# Designing a minibinder against a DUF2750 domain-containing protein

The target, a DUF2750 domain-containing protein: MKEQYLKNAEAFVGDVCDSLVLYGLFSEDNGWANCHAHDNSDAQAVYLFWSSEKLAKKLQNSEWADYKITAIELGVFLDSWLDGMQKQQVFAGLNWDENLYGLEIEAQVVKNSLLEKAQDISQNEAEELH

The starting minibinder: MRERERFKELIREFLENPRGPAEELKEILEERLGVSPKAVYRFFIIRLARGGDFDEIFEEFLRRALSR

This is the structural model for those sequences.
């Protein structure tokens, strides 16, 4: 179970650094889909993100049925979202399954992982800037 | 100079909307410089996220792209 949750989080990092976009569920009335933390007593909330619309859609049919799958650009996520979440002690849930199972990850850890992966991809590209 | 500033503005707009880069920008990047828009996006967002200055990042990008 923990191994699958880690694989899901790692897939998020890899897929988002390749596609340059991630997804949340948004409601004009309620804002972004989030839940209470269970594993981290200091966390104010866990905000939920997916690396694809397909994965996000699995959650759209329960508590968040009236929410819209909404894209967030990776650059905006890195520059604005994760810094704000870190300051507010808001954790991230990355590619949680349809039962809301997954890792609760501190925002700074998510940011560092995304930057490391993006840098690895950037260094391997043949047309790129040495 | 005006071409350089125009190019810089195209990159700024692209960073704000990476899913739809202007055709003019794509032509400059792909045909003239031989770099993909995604590679350029990663180059800028990594450095911006680490506290870099846009103008300095742009000059470094140009230096690398023109020296290939």

All structures and outcomes here come from computation, not from laboratory measurement.

## The face of binder helix 3

For binding to the target, is the I45E mutant a predicted upgrade or downgrade?

Result: A downgrade, so the starting design remains the current lead. In binder helix 3, I45 rests against target L74 and G75. Glutamate keeps only the G75 contact and brings a negative charge near target D79. Lost packing and charge repulsion probably both contribute.

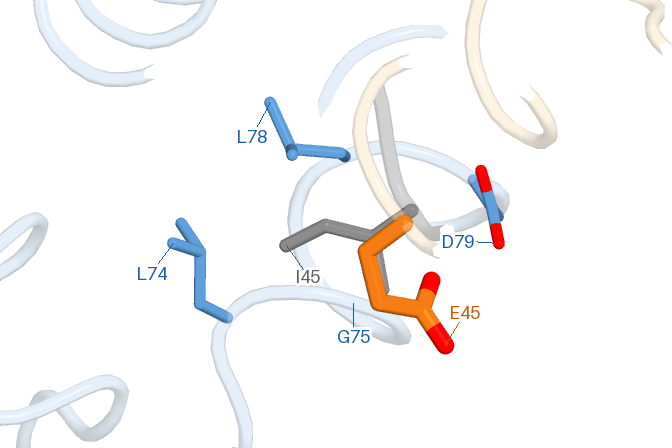
Binder I45E, with the old side chain in gray, the new one in orange, and target L74, G75, L78 and D79 in blue. Throughout, dashed lines are the polar contacts of just the one model drawn; the description keeps to bonds found in a majority of the models.

True or false: I45Q with R68T is predicted to weaken binding.

Result: True, and by a large margin. Binder Q45 touches target G75 but loses L74. At the binder's C-terminus, R68 only grazes target E128, whereas T68 lies against target H130. The loss at position 45 resembles that in the glutamate mutant, but either mutation could be responsible.

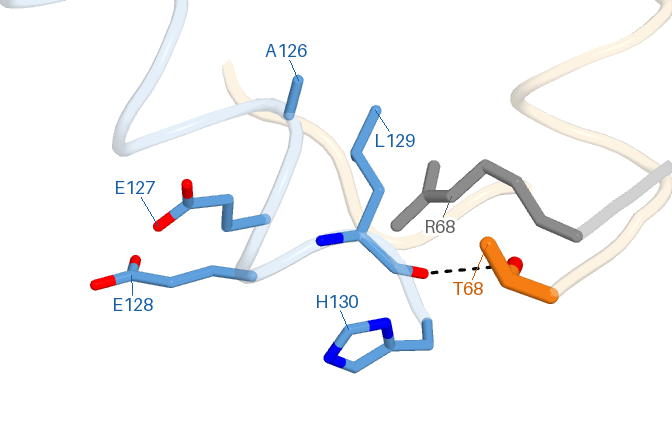
Binder R68T beside target residues A126 to H130.

Is R42F expected to enhance or reduce affinity?

Result: Neither is expected, and the current lead stands. Binder R42, in helix 3, hydrogen-bonds to the backbone of target C17 and D18, touches L20 and I121, and forms a salt bridge with E125. Phenylalanine gives up the polar bonds and lies against target C17, L20, A118 and I121. Meanwhile, binder A49 gains contacts with target L78 and K111, and binder K38 loses target L20. The gains seem to balance the losses.

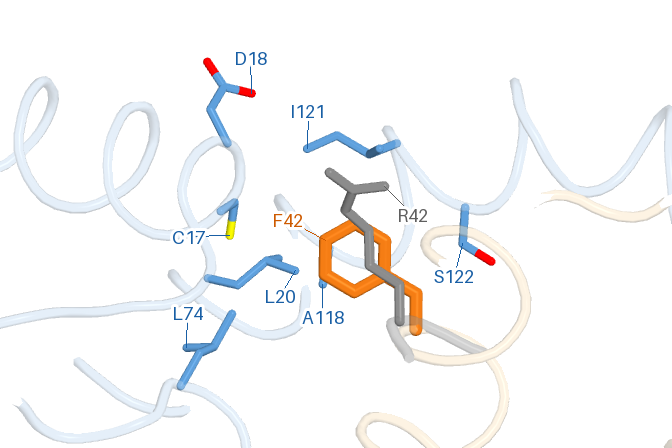
Binder R42F among target C17, D18, L20, A118 and I121.

Is the mutant combining I46V and R50E worth pursuing for binding?

Result: No, it is predicted to bind worse. Both positions lie in binder helix 3. Valine keeps isoleucine's contact with target A118 and adds Q119, while binder E50 hydrogen-bonds to target Q119 just as arginine does. The cost may lie nearby, where binder R42 loses target L20 and binder I45 loses target G75.

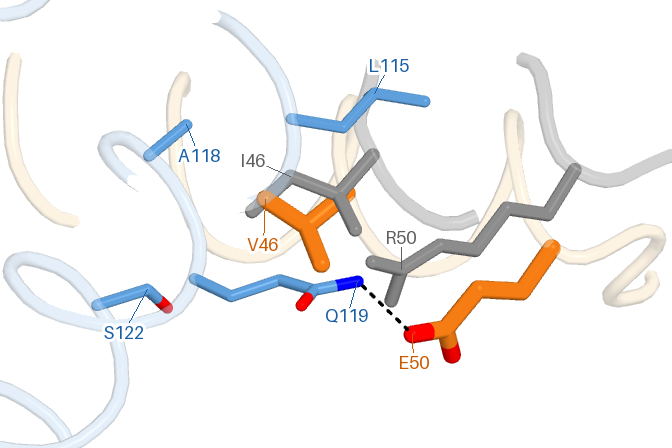
Binder I46V and R50E facing target L115, A118, Q119 and S122.

Is I45N an upgrade or a downgrade for predicted binding?

Result: A large downgrade. The mutant cannot be placed reliably on the target, so its contacts are unknown. Asparagine is short and polar, and is probably a poor substitute for isoleucine's hydrocarbon surface against target L74 and G75.

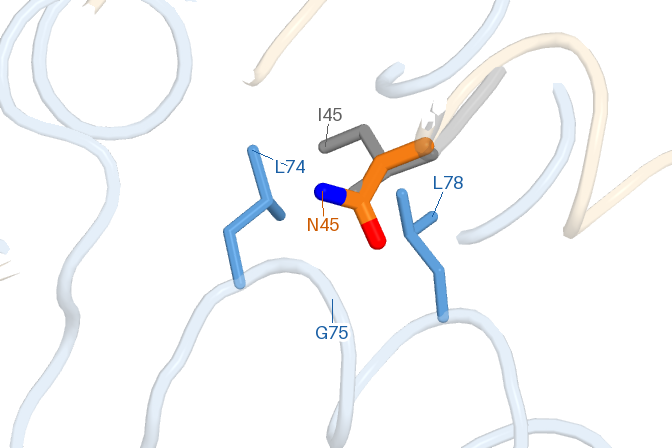
Binder I45N near target L74, G75 and L78.

## The binder's C-terminus and the target helix around A118

True or false: R68N makes the design a weaker binder in the prediction.

Result: False, it is predicted to be stronger, and this mutant becomes the current lead. The binder's terminal arginine brushes target E128, and asparagine instead brushes target L129 and H130. Such faint contacts do not explain the gain.

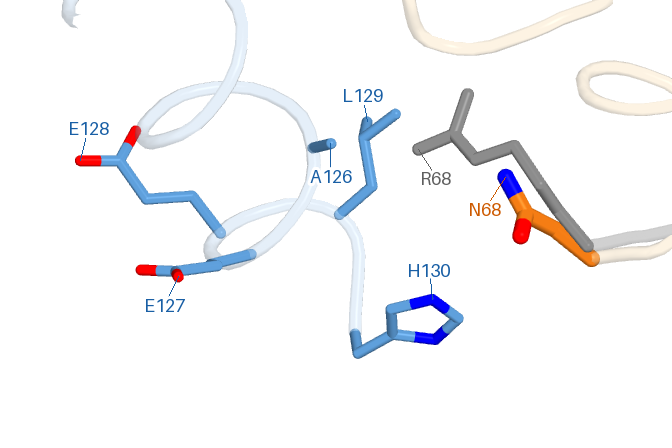
Binder R68N alongside target E128, L129 and H130.

Is I46V together with N68R expected to raise or lower affinity?

Result: It is expected to lower it. Binder V46 again touches target Q119 as well as A118. The restored binder R68 replaces asparagine's light touch with packing against target L129 and a hydrogen bond to its backbone. A design can therefore gain contacts and still fare worse, though this pair does not show which mutation is at fault.

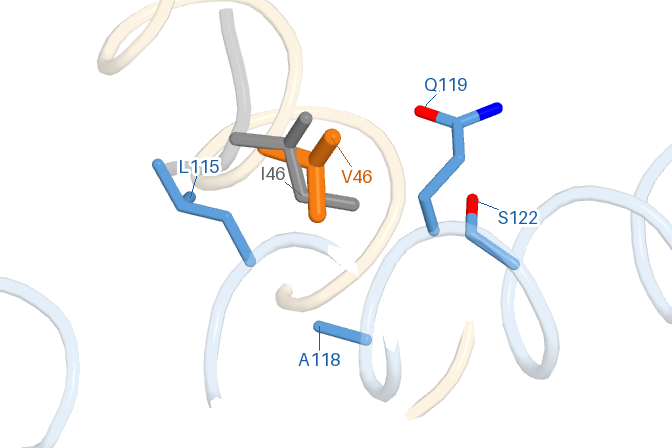
Binder I46V, from the pair with N68R, near target L115, A118, Q119 and S122.

Is I46V by itself worth pursuing for binding?

Result: No, its predicted binding is weaker than the current lead's. This isolates valine as a liability, even though it keeps target A118, adds Q119, and comes with a new contact between binder R50 and target L115. Valine is one carbon smaller than isoleucine and may fill the space beside the target helix less well.

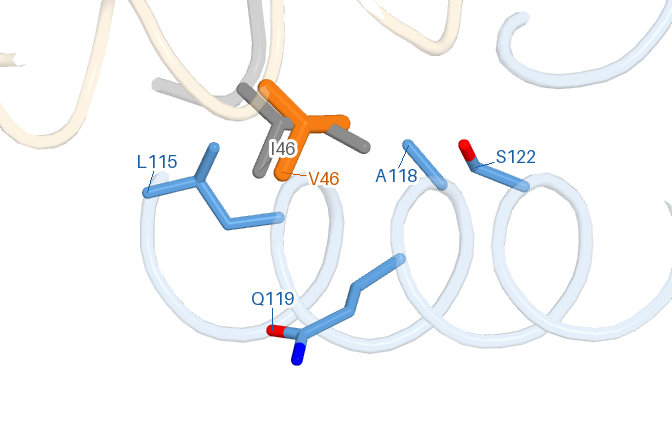
Binder I46V alone, opposite target L115, A118, Q119 and S122.

## Binder helix 3 and the loop at position 19

For modelled binding, is the R42L mutant an upgrade or a downgrade?

Result: A downgrade. In the current lead, binder R42 hydrogen-bonds to the backbone of target C17 and D18 and forms salt bridges with D18 and E125. Leucine keeps the contacts with target L20 and I121 and adds A118 and S122, but makes none of those polar bonds. Binder K38 picks up a salt bridge with target D18. Unlike phenylalanine, the smaller leucine apparently offers too little packing in exchange.

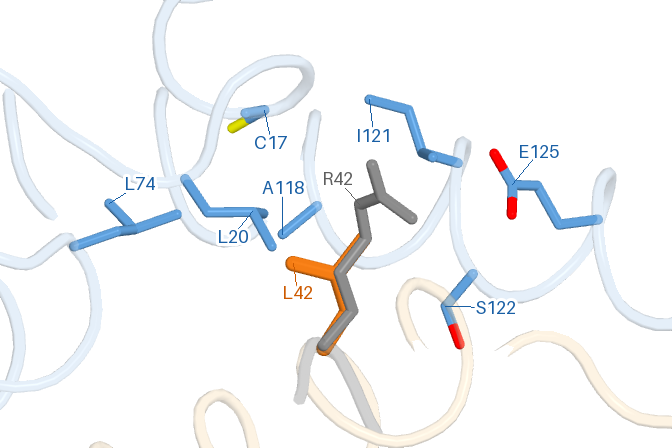
Binder R42L amid target C17, L20, A118, I121, S122 and E125.

True or false: R19I with I45M is predicted to loosen the binder's hold on the target.

Result: True, greatly so. Binder R19, in a loop, forms a salt bridge with target E73, which isoleucine trades for contact with target V21. Binder M45 keeps target L74 and G75 and reaches L78, and binder P18 gains target L20. The lost salt bridge is a plausible cause, but the effect of methionine cannot be separated from it.

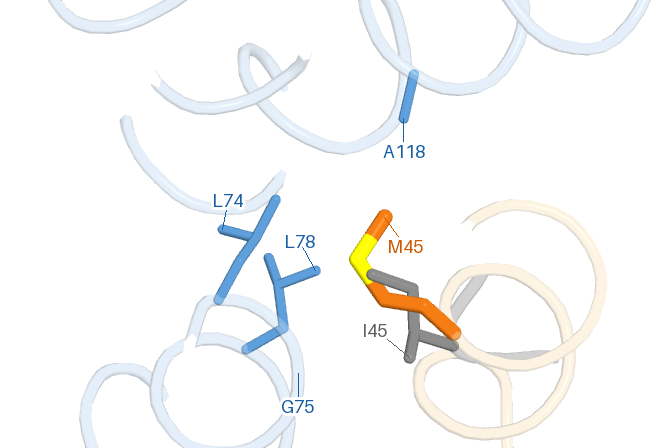
Binder I45M next to target L74, G75, L78 and A118.

Are A39Q and I46V together expected to be affinity-enhancing or affinity-reducing?

Result: They are expected to be strongly reducing. In binder helix 3, Q39 touches target E125 as alanine does, while V46 again meets target A118 and Q119. Binder R47 and R64 gain contacts with target S122 and A126, respectively, but binder K38 loses its hydrogen bond to the backbone of target D18. Because valine alone costs less, glutamine seems to add to the harm.

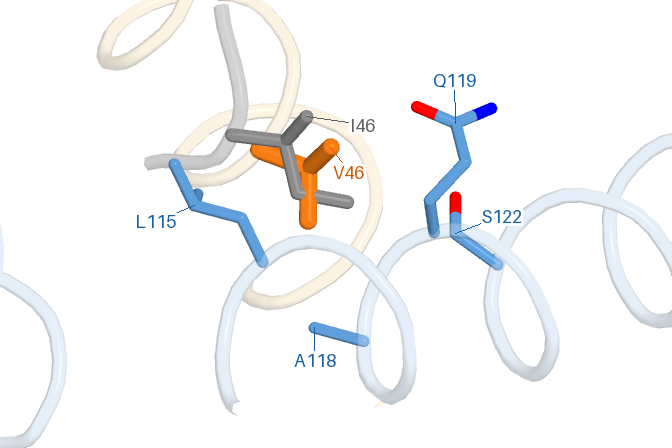
Binder I46V, from the pair with A39Q, beside target L115, A118, Q119 and S122.

Is the R19W mutant worth pursuing for binding?

Result: No, it is predicted to bind far worse. Tryptophan spreads over target V21, A71 and E73, but cannot reproduce arginine's salt bridge with E73. Both mutants that remove this charge fare badly, suggesting that charge pairing matters more here than hydrophobic surface.

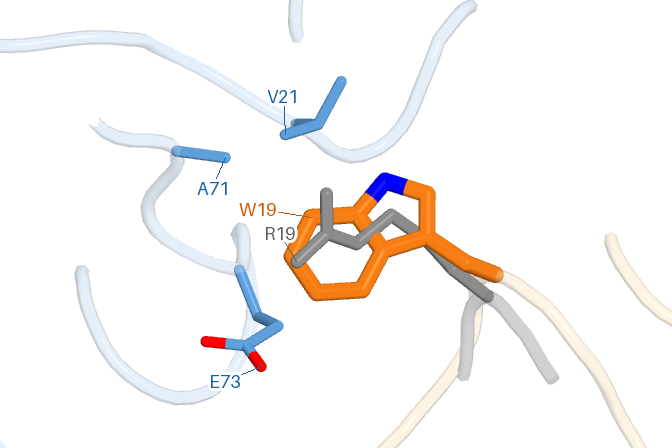
Binder R19W with target V21, A71 and E73.

## The target surface around L20, L78 and A118

Is S36T combined with I46F a predicted upgrade or downgrade for binding?

Result: An upgrade, and both mutations join R68N in the current lead. Binder loop position 36 makes no lasting target contact as either serine or threonine. Where binder I46 touches only target A118, F46 also reaches C17, L20, L74 and L78. Binder A39 and F43 gain target L129, and binder V35 gains target H130, although binder R42 loses target I121 and its salt bridge with E125. The ring probably fills a hydrophobic pocket, which would also fit valine's poor showing, but a contribution from S36T cannot be excluded.

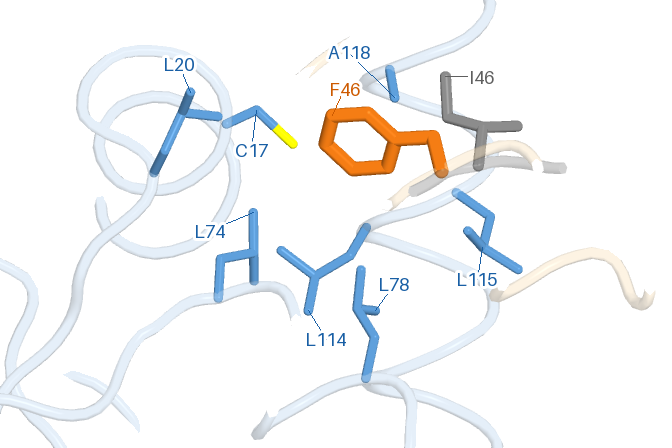
Binder I46F among target C17, L20, L74, L78 and A118.

True or false: A49V weakens predicted binding.

Result: True, severely. Binder A49, in helix 3, sits against target L78, and with valine there no dependable model of the complex emerges. The branched side chain may be too bulky for a gap that suits alanine's methyl group.

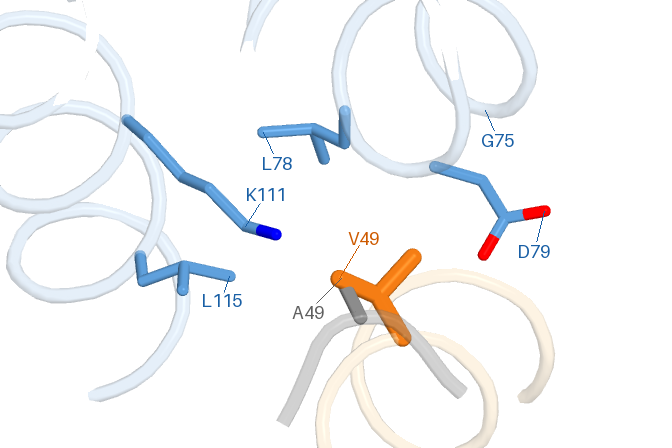
Binder A49V near target G75, L78, D79, K111 and L115.

With F46 now in the binder, is R42L expected to enhance or reduce affinity?

Result: It is expected to reduce it sharply. In the current lead, binder R42 still touches target L20 and hydrogen-bonds to the backbone of C17 and D18. The leucine mutant's position on the target is too uncertain to read contacts from. Since arginine matters even without its salt bridges, the backbone hydrogen bonds are a likely source of its value.

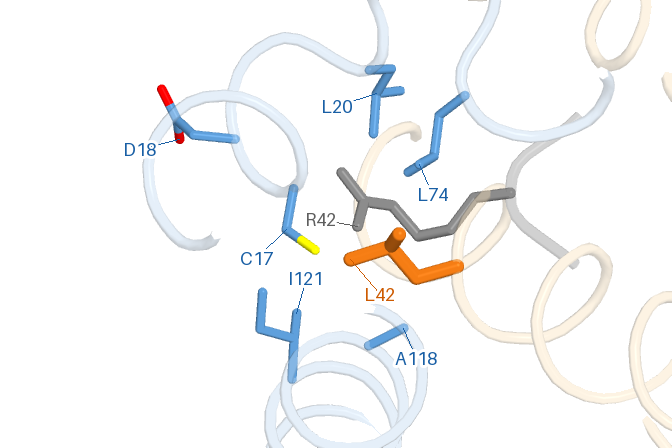
Binder R42L beside target C17, D18, L20, A118 and I121.

Is the mutant carrying A39Q and F46V worth pursuing for binding?

Result: No, its predicted binding is much weaker. Binder V46 touches only target A118 and Q119, abandoning C17, L20, L74 and L78. Binder position 39 shifts from target L129 to E125, and binder V35, F43 and R47 lose contacts with the target's tail. Binder R42 regains target I121 and E125, apparently too little compensation. Emptying the pocket probably hurts, though A39Q may share the blame.

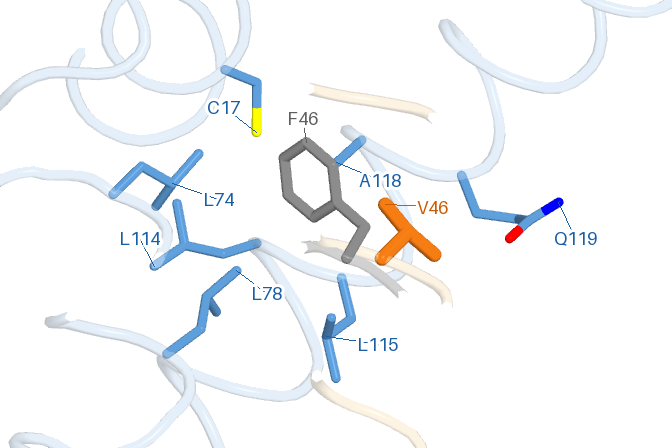
Binder F46V facing target C17, L74, L78, A118 and Q119.

## The whole interface

The best design carries S36T, I46F and R68N, and is predicted to bind better than the start, with a confidently modelled interface.

Its sequence: MRERERFKELIREFLENPRGPAEELKEILEERLGVTPKAVYRFFIFRLARGGDFDEIFEEFLRRALSN

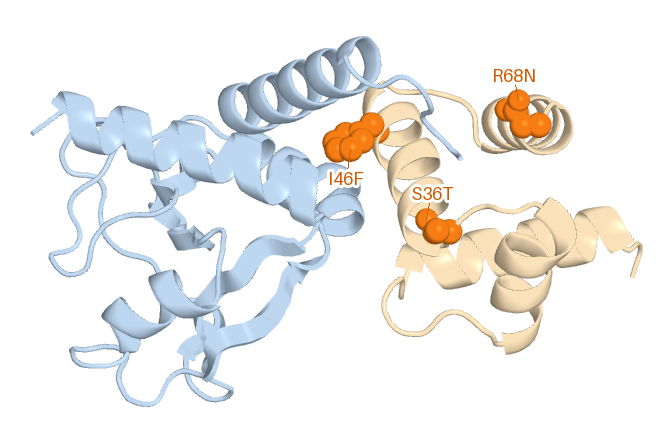
The final complex, with the target in pale blue, the binder in pale orange, and the side chains from S36T, I46F and R68N as orange spheres.

The predictions favor a binder whose helix 3 presents hydrophobic side chains of well-matched size. Phenylalanine at position 46 spans target C17, L20, L74, L78 and A118, although its benefit is seen only alongside S36T. Isoleucine at 45 covers target L74 and G75, and a small alanine at 49 meets target L78.

Around that core, they favor binder R19 paired with target E73, and binder R42 bonded to the backbone of target C17 and D18. Phenylalanine at 42 is an even trade in the starting design. Asparagine is preferred to arginine at binder position 68, for reasons the contacts leave unclear.

On the binder, the predictions argue against polar or acidic side chains at 45, valine at 46 or 49, leucine at 42, hydrophobic replacements at 19, and probably glutamine at 39. Extra contacts alone are a poor guide, since the size and chemistry of each side chain must suit the patch of target it faces.